Nanobody recognition of a helical surface on a LOB domain protein

A surface that mixes oily side chains with charged ones poses a double problem: its partner must cover the nonpolar patches closely without stranding a charge away from water. Here that surface is a largely helical site on a LOB domain-containing protein from fabid plants, and the binder is a nanobody. All structures and binding effects described are predicted by computation, and none is measured in a laboratory.

Target sequence: MSSGRCAACKYLRRKCPSDCIFSPYFPSNNPQRFAYVHKIYGANNVGKILKQVPVYLRTEAANSMHFEAQCRMEDKIVIS

Starting nanobody: EVQLVESGGGVVQPGGSLRLSCAASGSSIRFAVLAWYRQAPGKQRELVALIRSFGGTDSADSVKGRFTISRVNAKDTVYLQMNSLRPEDTALYYCYMLRIAGGGAYQYWGQGTLVTVSS

Predicted complex (target, then binder):
């Protein structure tokens, strides 16, 4: 398998295009980051959200989605 | 409706201090990115400081060591502590919030609070 794909494209089992909206924000060295975000938001919504955000804030948007997704998943585990 | 209301601006002598507050209503700030921007007359609006939902901060090089951004989620309020103020800090200061909800990104701006540093 190609090791050059970002974590999002690895998770979605697709080729990583040169203009991949996910690649700068979901590096392959942290696959759990995209798994959390995908579970809570879905890949289509993540892409739409990133495109709506000014480029200089997209890292912060991705970080915010990851943080909220972690909190929501951890809250479900703790509640049960 | 989400609203951001700034306060704490005023006139201060060089070397003085001010604390700006920005209260959010209509939304929790817990998962939001918050920032302060400023715009001096005839200048472009510039980022002053940013605080992430998990608490990490960044600030412009021109204000590092002098300005500190903070947040108190329980009060839905973000602050800018401004120390060692200089005449070049004179500007209209705007509160900014980036909030992700549903499938969209939402950006909110306050109306601004004026800071004047006069010699």
């Amino acid at each position: 398998m190609s090791s050059g794909r970002c974590a999002a494209c690895k998770y979605l089992r697709r080729k990583c295009p040169s203009d991949c909206i996910f690649s700068p924000y979901f590096p392959s060295n942290n696959p759990q980051r995209f798994a959390y975000v995908h579970k809570i938001y879905g890949a289509n919504n993540v892409g739409k959200i990133l495109k709506q955000v000014p480029v200089y804030l997209r890292t912060e948007a991705a970080n915010s989605m990851h943080f909220e997704a972690q909190c929501r998943m951890e809250d479900k585990i703790v509640i049960s | 409706e989400v609203q951001l209301v700034e306060s704490g601006g005023g006139v201060v002598q060089p070397g003085g201090s001010l604390r700006l507050s920005c209260a959010a209503s209509g939304s929790s700030i817990r998962f939001a990115v918050l920032a302060w921007y400023r715009q001096a007359p005839g200048k472009q609006r510039e980022l002053v400081a940013l605080i992430r939902s998990f608490g990490g901060t960044d600030s412009a090089d021109s204000v590092k060591g002098r300005f500190t951004i903070s947040r108190v989620n329980a009060k839905d309020t973000v602050y800018l502590q401004m120390n060692s103020l200089r005449p070049e800090d004179t500007a209209l200061y705007y509160c900014y919030m980036l909030r992700i909800a549903g499938g969209g990104a939402y950006q909110y701006w306050g109306q601004g609070t004026l800071v004047t540093v006069s010699s």

Residues are numbered sequentially along each chain, without an antibody numbering scheme. At the start, the binder's CDR1 and CDR2 loops gather around target Phe67 and Glu60, while CDR3 covers a nonpolar stretch including target Ile49, Val53 and Leu57. Each candidate changes the current lead, the best binder so far, and is compared with it.

Candidate 1. Changing valine 33 to arginine, glycine 102 to leucine and alanine 105 to leucine is predicted to weaken affinity. In CDR1, Arg33 forms a salt bridge with target Glu60; in CDR3, Leu102 rests on target Tyr41 and Asn45, and Leu105 on Val53. However, binder residues 31 and 105 lose their backbone hydrogen bonds to target Ser64 and Gln52, and binder Leu50 and Tyr96 lose their packing. These losses may outweigh the gains, and the starting design remains the lead.

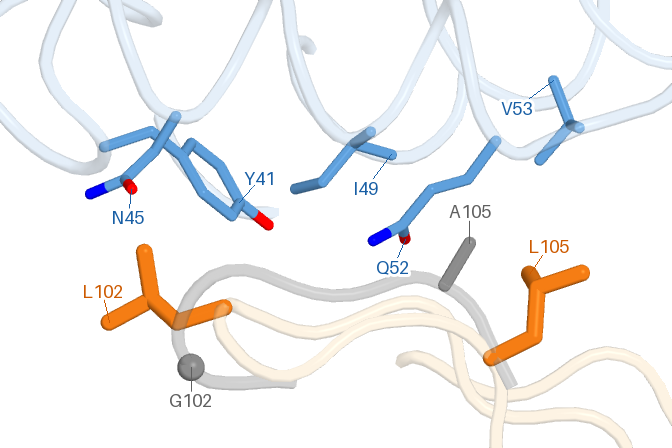
Alanine 105 to leucine and glycine 102 to leucine near target Tyr41, Asn45, Ile49, Gln52 and Val53, with old side chains gray, new ones orange and target residues blue. Each close-up shows one of several predicted models, with close polar atoms joined by dashes; the text follows the consensus of the predictions, so the two can differ.

Candidate 2. After serine 53 to aspartate, leucine 98 to serine and glycine 104 to asparagine, predicted affinity stands far below that of the current lead. No reliable binding mode emerges. In the lead, binder Ser53 lies against target Phe67 and binder Leu98 against Val53, so the changes plausibly put a charge beside an aromatic ring and strip away nonpolar cover.

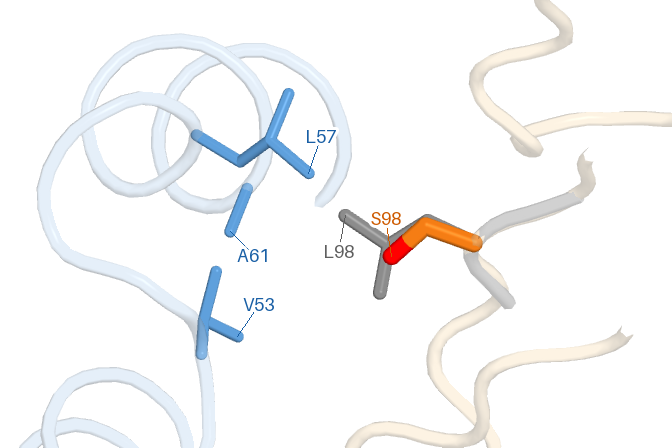
Leucine 98 to serine, superposed on the lead's pose, with target Val53, Leu57 and Ala61.

Candidate 3. With serine 28 to threonine, alanine 32 to serine and isoleucine 100 to valine in place, the binder is predicted to underperform the current lead. Neither CDR1 position touches the target steadily, before or after. Val100 still meets target Ile49, Ala61 and Met65, though with one carbon fewer, and binder Phe31 loses its hydrogen bond to Ser64. Either difference could matter.

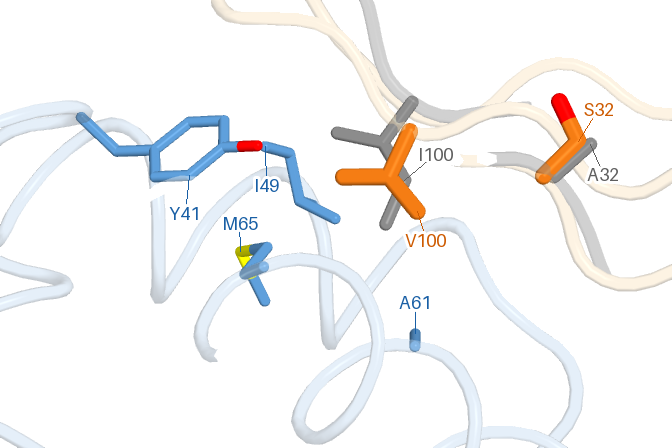
Isoleucine 100 to valine and alanine 32 to serine, with target Tyr41, Ile49, Ala61 and Met65.

Candidate 4. Changing serine 53 to tyrosine is predicted to weaken affinity greatly. The small CDR2 serine fits against target Phe67, whereas the tyrosine variant finds no dependable pose. Since this change comes alone, it suggests that the position lacks room for a large aromatic group.

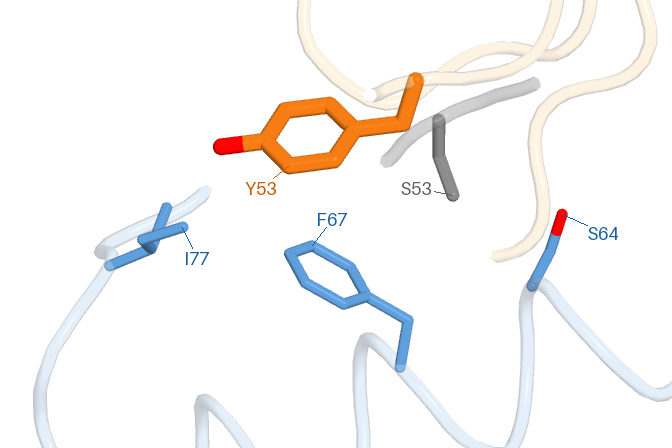
Serine 53 to tyrosine, with target Ser64, Phe67 and Ile77.

Candidate 5. After glycine 102 to arginine, predicted affinity stands above that of the current lead. Glycine only grazes target Tyr41 and Ile49, but arginine lies along Tyr41 and hydrogen-bonds to the backbone of Ile40. Binder Arg99 also gains a salt bridge to target Glu68, although it approaches the like charge of Arg72. The benefit may thus be partly indirect, and this candidate becomes the lead.

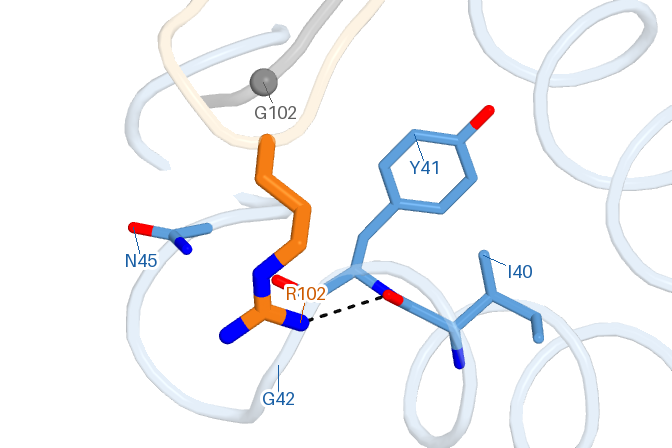
Glycine 102 to arginine, with target Ile40, Tyr41, Gly42 and Asn45.

Candidate 6. With phenylalanine 54 to proline, leucine 98 to isoleucine and alanine 105 to arginine in place, the binder is predicted to fall far short of the current lead. The model cannot place it with confidence. Proline removes an aromatic ring that covers target Asn63 and Phe67, and isoleucine reshapes a side chain fitted to target Val53 and Ala61. Arginine adds bulk where the backbone bonds to target Gln52. Any of these could be responsible.

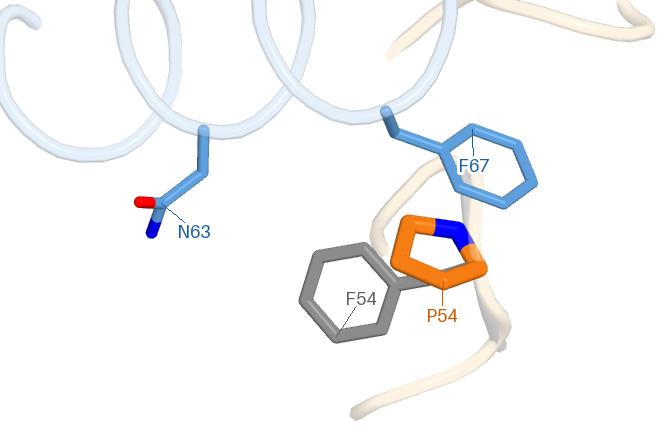
Phenylalanine 54 to proline, superposed on the lead's pose, with target Asn63 and Phe67.

Candidate 7. Changing serine 53 to proline, arginine 102 to aspartate and glycine 103 to leucine is predicted to weaken affinity sharply. No trustworthy pose remains. Aspartate reverses the charge and shortens the side chain that reaches target Ile40 and Tyr41. That is a plausible cause, but it cannot be separated from the changes at position 53, beside target Phe67, and position 103, which has no steady contact in the lead.

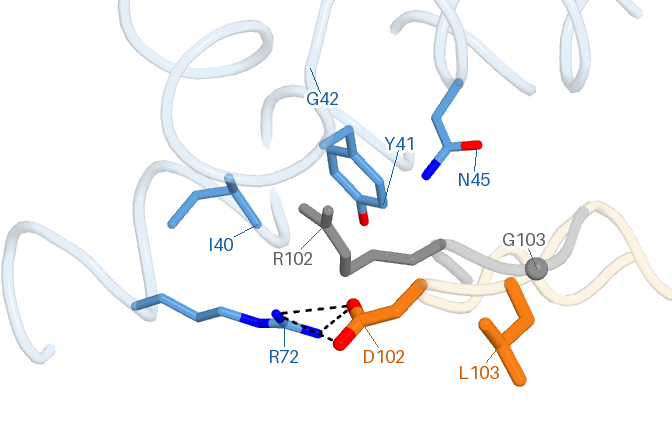
Arginine 102 to aspartate and glycine 103 to leucine, with target Ile40, Tyr41, Gly42, Asn45 and Arg72.

Candidate 8. After phenylalanine 54 to tryptophan, glycine 103 to leucine and alanine 105 to proline, predicted affinity exceeds that of the current lead. Trp54 offers a broader ring to target Asn63 and Phe67, while Leu103 makes no steady contact. Pro105 exchanges the backbone hydrogen bond to target Gln52 for packing against Ile49, Gln52 and Val53. Better nonpolar cover may compensate for two further losses: binder Val33 leaves target Glu60, and framework Tyr37 no longer bonds to target Tyr56. All three changes carry forward.

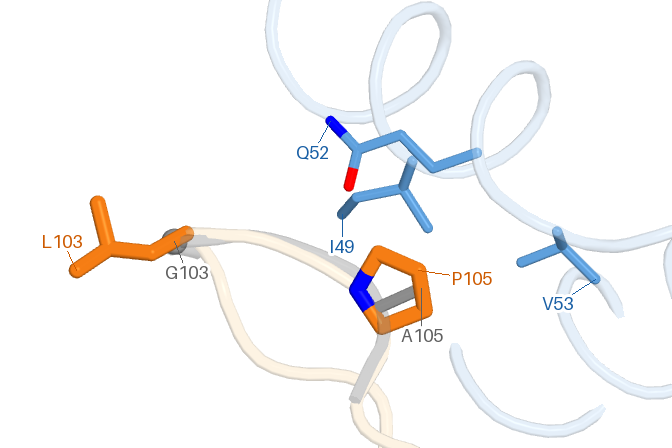
Alanine 105 to proline and glycine 103 to leucine, with target Ile49, Gln52 and Val53.

Candidate 9. With arginine 99 to tyrosine, arginine 102 to tryptophan and glutamine 107 to histidine in place, the binder is predicted to trail the current lead by a wide margin. Trp102 keeps the packing on target Tyr41 and adds hydrogen bonds with Tyr41 and Asn45, and position 107 stays peripheral. Tyr99, however, merely brushes target Glu68, so the lost salt bridge is a likely contributor.

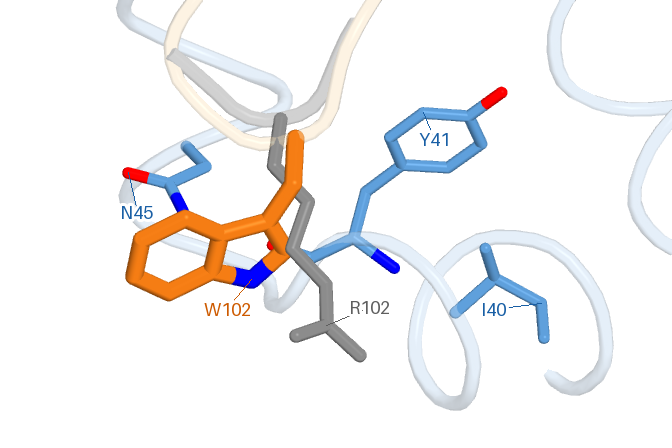
Arginine 102 to tryptophan, with target Ile40, Tyr41 and Asn45.

Candidate 10. Changing arginine 99 to methionine is predicted to weaken affinity. Methionine is long and flexible like arginine, but it is uncharged and holds no steady contact. Both the salt bridge to target Glu68 and the proximity to target Arg72 disappear, which implies that the attraction is worth more than the repulsion costs.

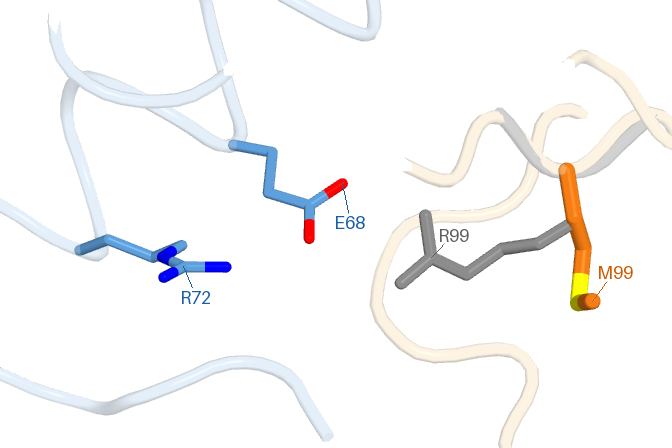
Arginine 99 to methionine, with target Glu68 and Arg72.

Candidate 11. After leucine 50 to phenylalanine, serine 53 to arginine and tyrosine 96 to threonine, predicted affinity stands well below that of the current lead. The complex has no convincing arrangement. Arginine may crowd target Phe67, as tyrosine seems to at this position, and threonine gives up the ring that covers target Leu57. The effect of enlarging binder Leu50, which only skims target Glu60, is unclear.

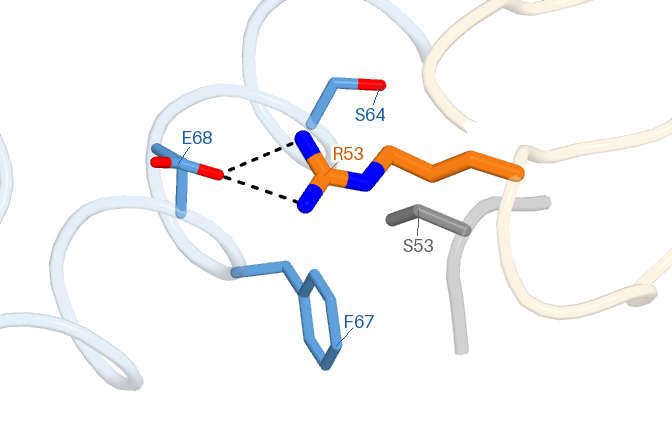
Serine 53 to arginine, with target Ser64, Phe67 and Glu68.

Candidate 12. With arginine 52 to isoleucine, tyrosine 96 to tryptophan and glycine 104 to asparagine in place, the binder is predicted to underperform the current lead badly. Its pose is unresolved. Isoleucine cannot replace the salt bridge from binder Arg52 to target Glu60, which seems the likeliest cause. Position 96, on target Leu57, and position 104, loosely near Ile49 and Gln52, may also contribute.

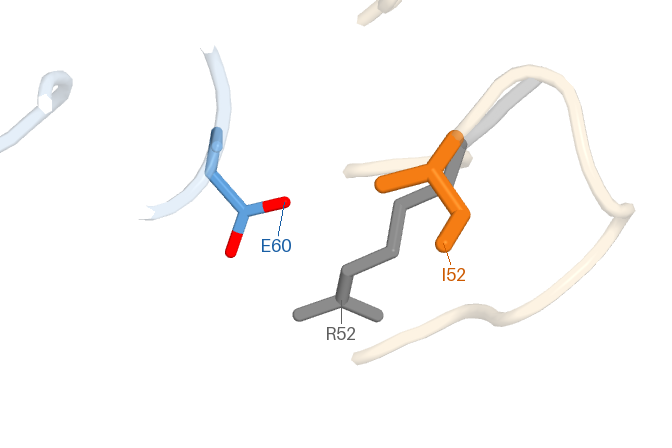
Arginine 52 to isoleucine, superposed on the lead's pose, with target Glu60.

Candidate 13. Changing alanine 101 to glycine is predicted to leave affinity about as it is. Both residues make only glancing contact with target Tyr41 and Ile49, so this CDR3 methyl group appears to contribute little. The lead keeps its alanine.

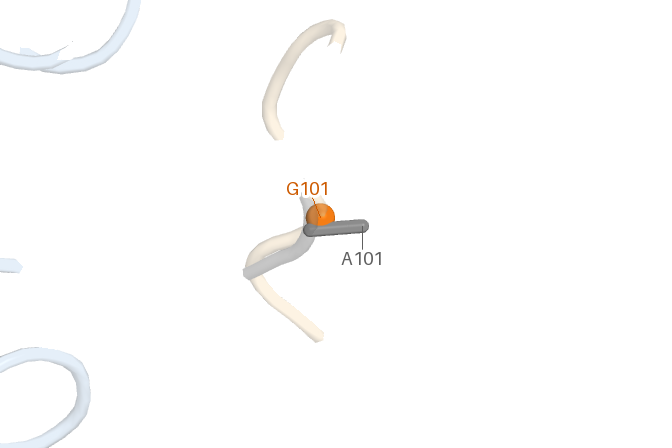
Alanine 101 to glycine, with no target residue near enough to be drawn.

Candidate 14. After phenylalanine 31 to valine, serine 53 to glycine and arginine 102 to aspartate, predicted affinity lies far below that of the current lead. No credible pose is found. Valine is probably too short to span target Phe67, Glu68 and Cys71 as binder Phe31 does. Glycine also removes a side chain from beside target Phe67, and aspartate replaces the arginine resting on Tyr41, so the cause may be shared.

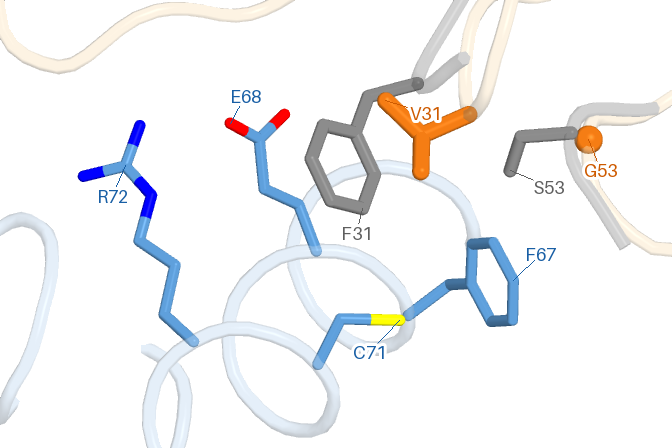
Phenylalanine 31 to valine and serine 53 to glycine, with target Phe67, Glu68, Cys71 and Arg72.

Candidate 15. With arginine 52 to asparagine, arginine 99 to tyrosine and isoleucine 100 to lysine in place, the binder is predicted to do much worse than the current lead. It adopts a different pose: Asn52 meets target Glu68, Tyr99 hydrogen-bonds to Glu60, and Lys100 lies on Phe67. Removing both salt bridges while putting a charge where isoleucine meets target Ile49, Ala61 and Met65 probably undermines the original orientation.

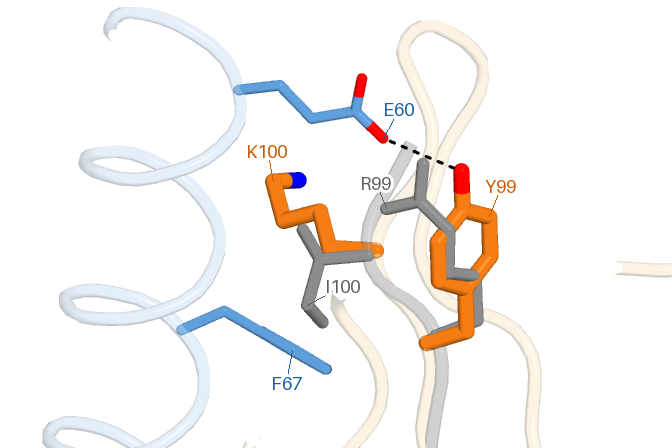
Isoleucine 100 to lysine and arginine 99 to tyrosine, with the lead superposed on the candidate's pose and target Glu60 and Phe67 drawn.

Candidate 16. Changing serine 53 to proline, tyrosine 96 to tryptophan and glycine 104 to arginine is predicted to improve affinity. Pro53 and Trp96 present more nonpolar surface to the same target partners, Phe67 and Leu57, while Arg104 stays marginal. Binder Leu98 and Leu103 gain packing on target Ala61 and Asn45, and binder Arg99 is no longer close to Arg72. These gains apparently offset the loss of binder Phe31's hydrogen bond and Arg102's packing on target Tyr41. The candidate becomes the lead, and its tolerance of Pro53 and Trp96 points suspicion at the other changes in candidates 7 and 12.

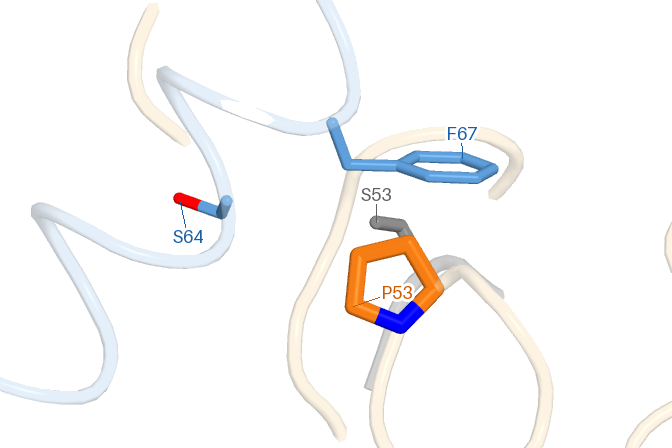
Serine 53 to proline, with target Ser64 and Phe67.

Candidate 17. After proline 53 to serine, tryptophan 96 to tyrosine and proline 105 to alanine, predicted affinity stands far below that of the current lead. The restored Ser53 and Tyr96 still touch target Phe67 and Leu57, and Ala105 recovers its hydrogen bond to Gln52 at the expense of proline's packing. The three rings evidently matter as a group, perhaps through both surface cover and loop rigidity, though their separate shares are unknown.

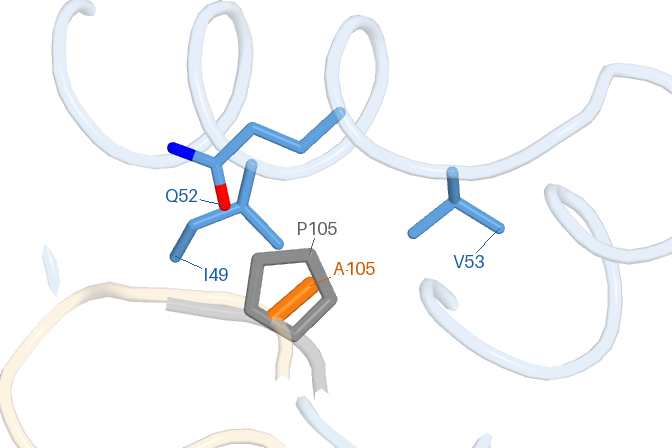
Proline 105 to alanine, with target Ile49, Gln52 and Val53.

Candidate 16 is the best design overall, with a confidently modelled interface and predicted affinity far above that of the start. It carries Pro53, Trp54, Trp96, Arg102, Leu103, Arg104 and Pro105.

Final nanobody: EVQLVESGGGVVQPGGSLRLSCAASGSSIRFAVLAWYRQAPGKQRELVALIRPWGGTDSADSVKGRFTISRVNAKDTVYLQMNSLRPEDTALYYCWMLRIARLRPYQYWGQGTLVTVSS

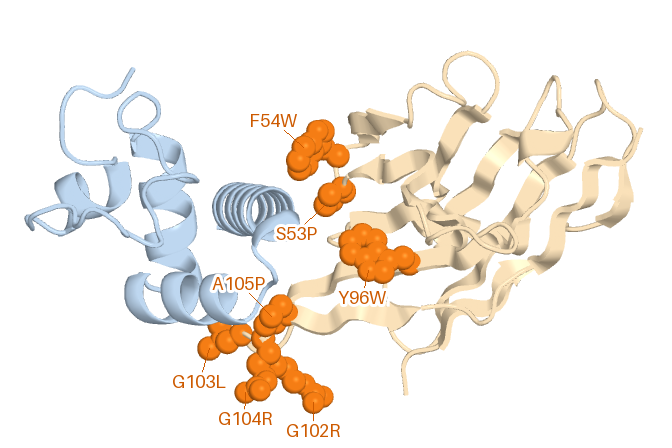
The whole final complex, with the target pale blue, the binder pale orange and side chains that differ from the start shown as orange spheres.

The predictions favor a binder that covers two nonpolar regions and pairs with two glutamates. Around target Phe67, they favor aromatic side chains at binder positions 31 and 54 and a compact residue at 53, proline in the best design. Across target Ile49, Val53, Leu57, Ala61 and Met65, they favor the close-fitting binder residues Trp96, Leu98, Ile100 and Pro105. Binder Arg52 and Arg99 supply the positive charges for target Glu60 and Glu68. Arginine is also preferred to glycine at binder position 102, although its direct contacts do not persist.

The predictions argue against bulk at binder position 53 and against removing the charge at 99, each tested alone. On the less certain evidence of combined changes, they also disfavor losing Arg52, placing aspartate at 102, and putting smaller or polar side chains at 31, 96, 98 or 100. An added hydrogen bond or salt bridge is not enough when the established packing or charge pairing is sacrificed for it.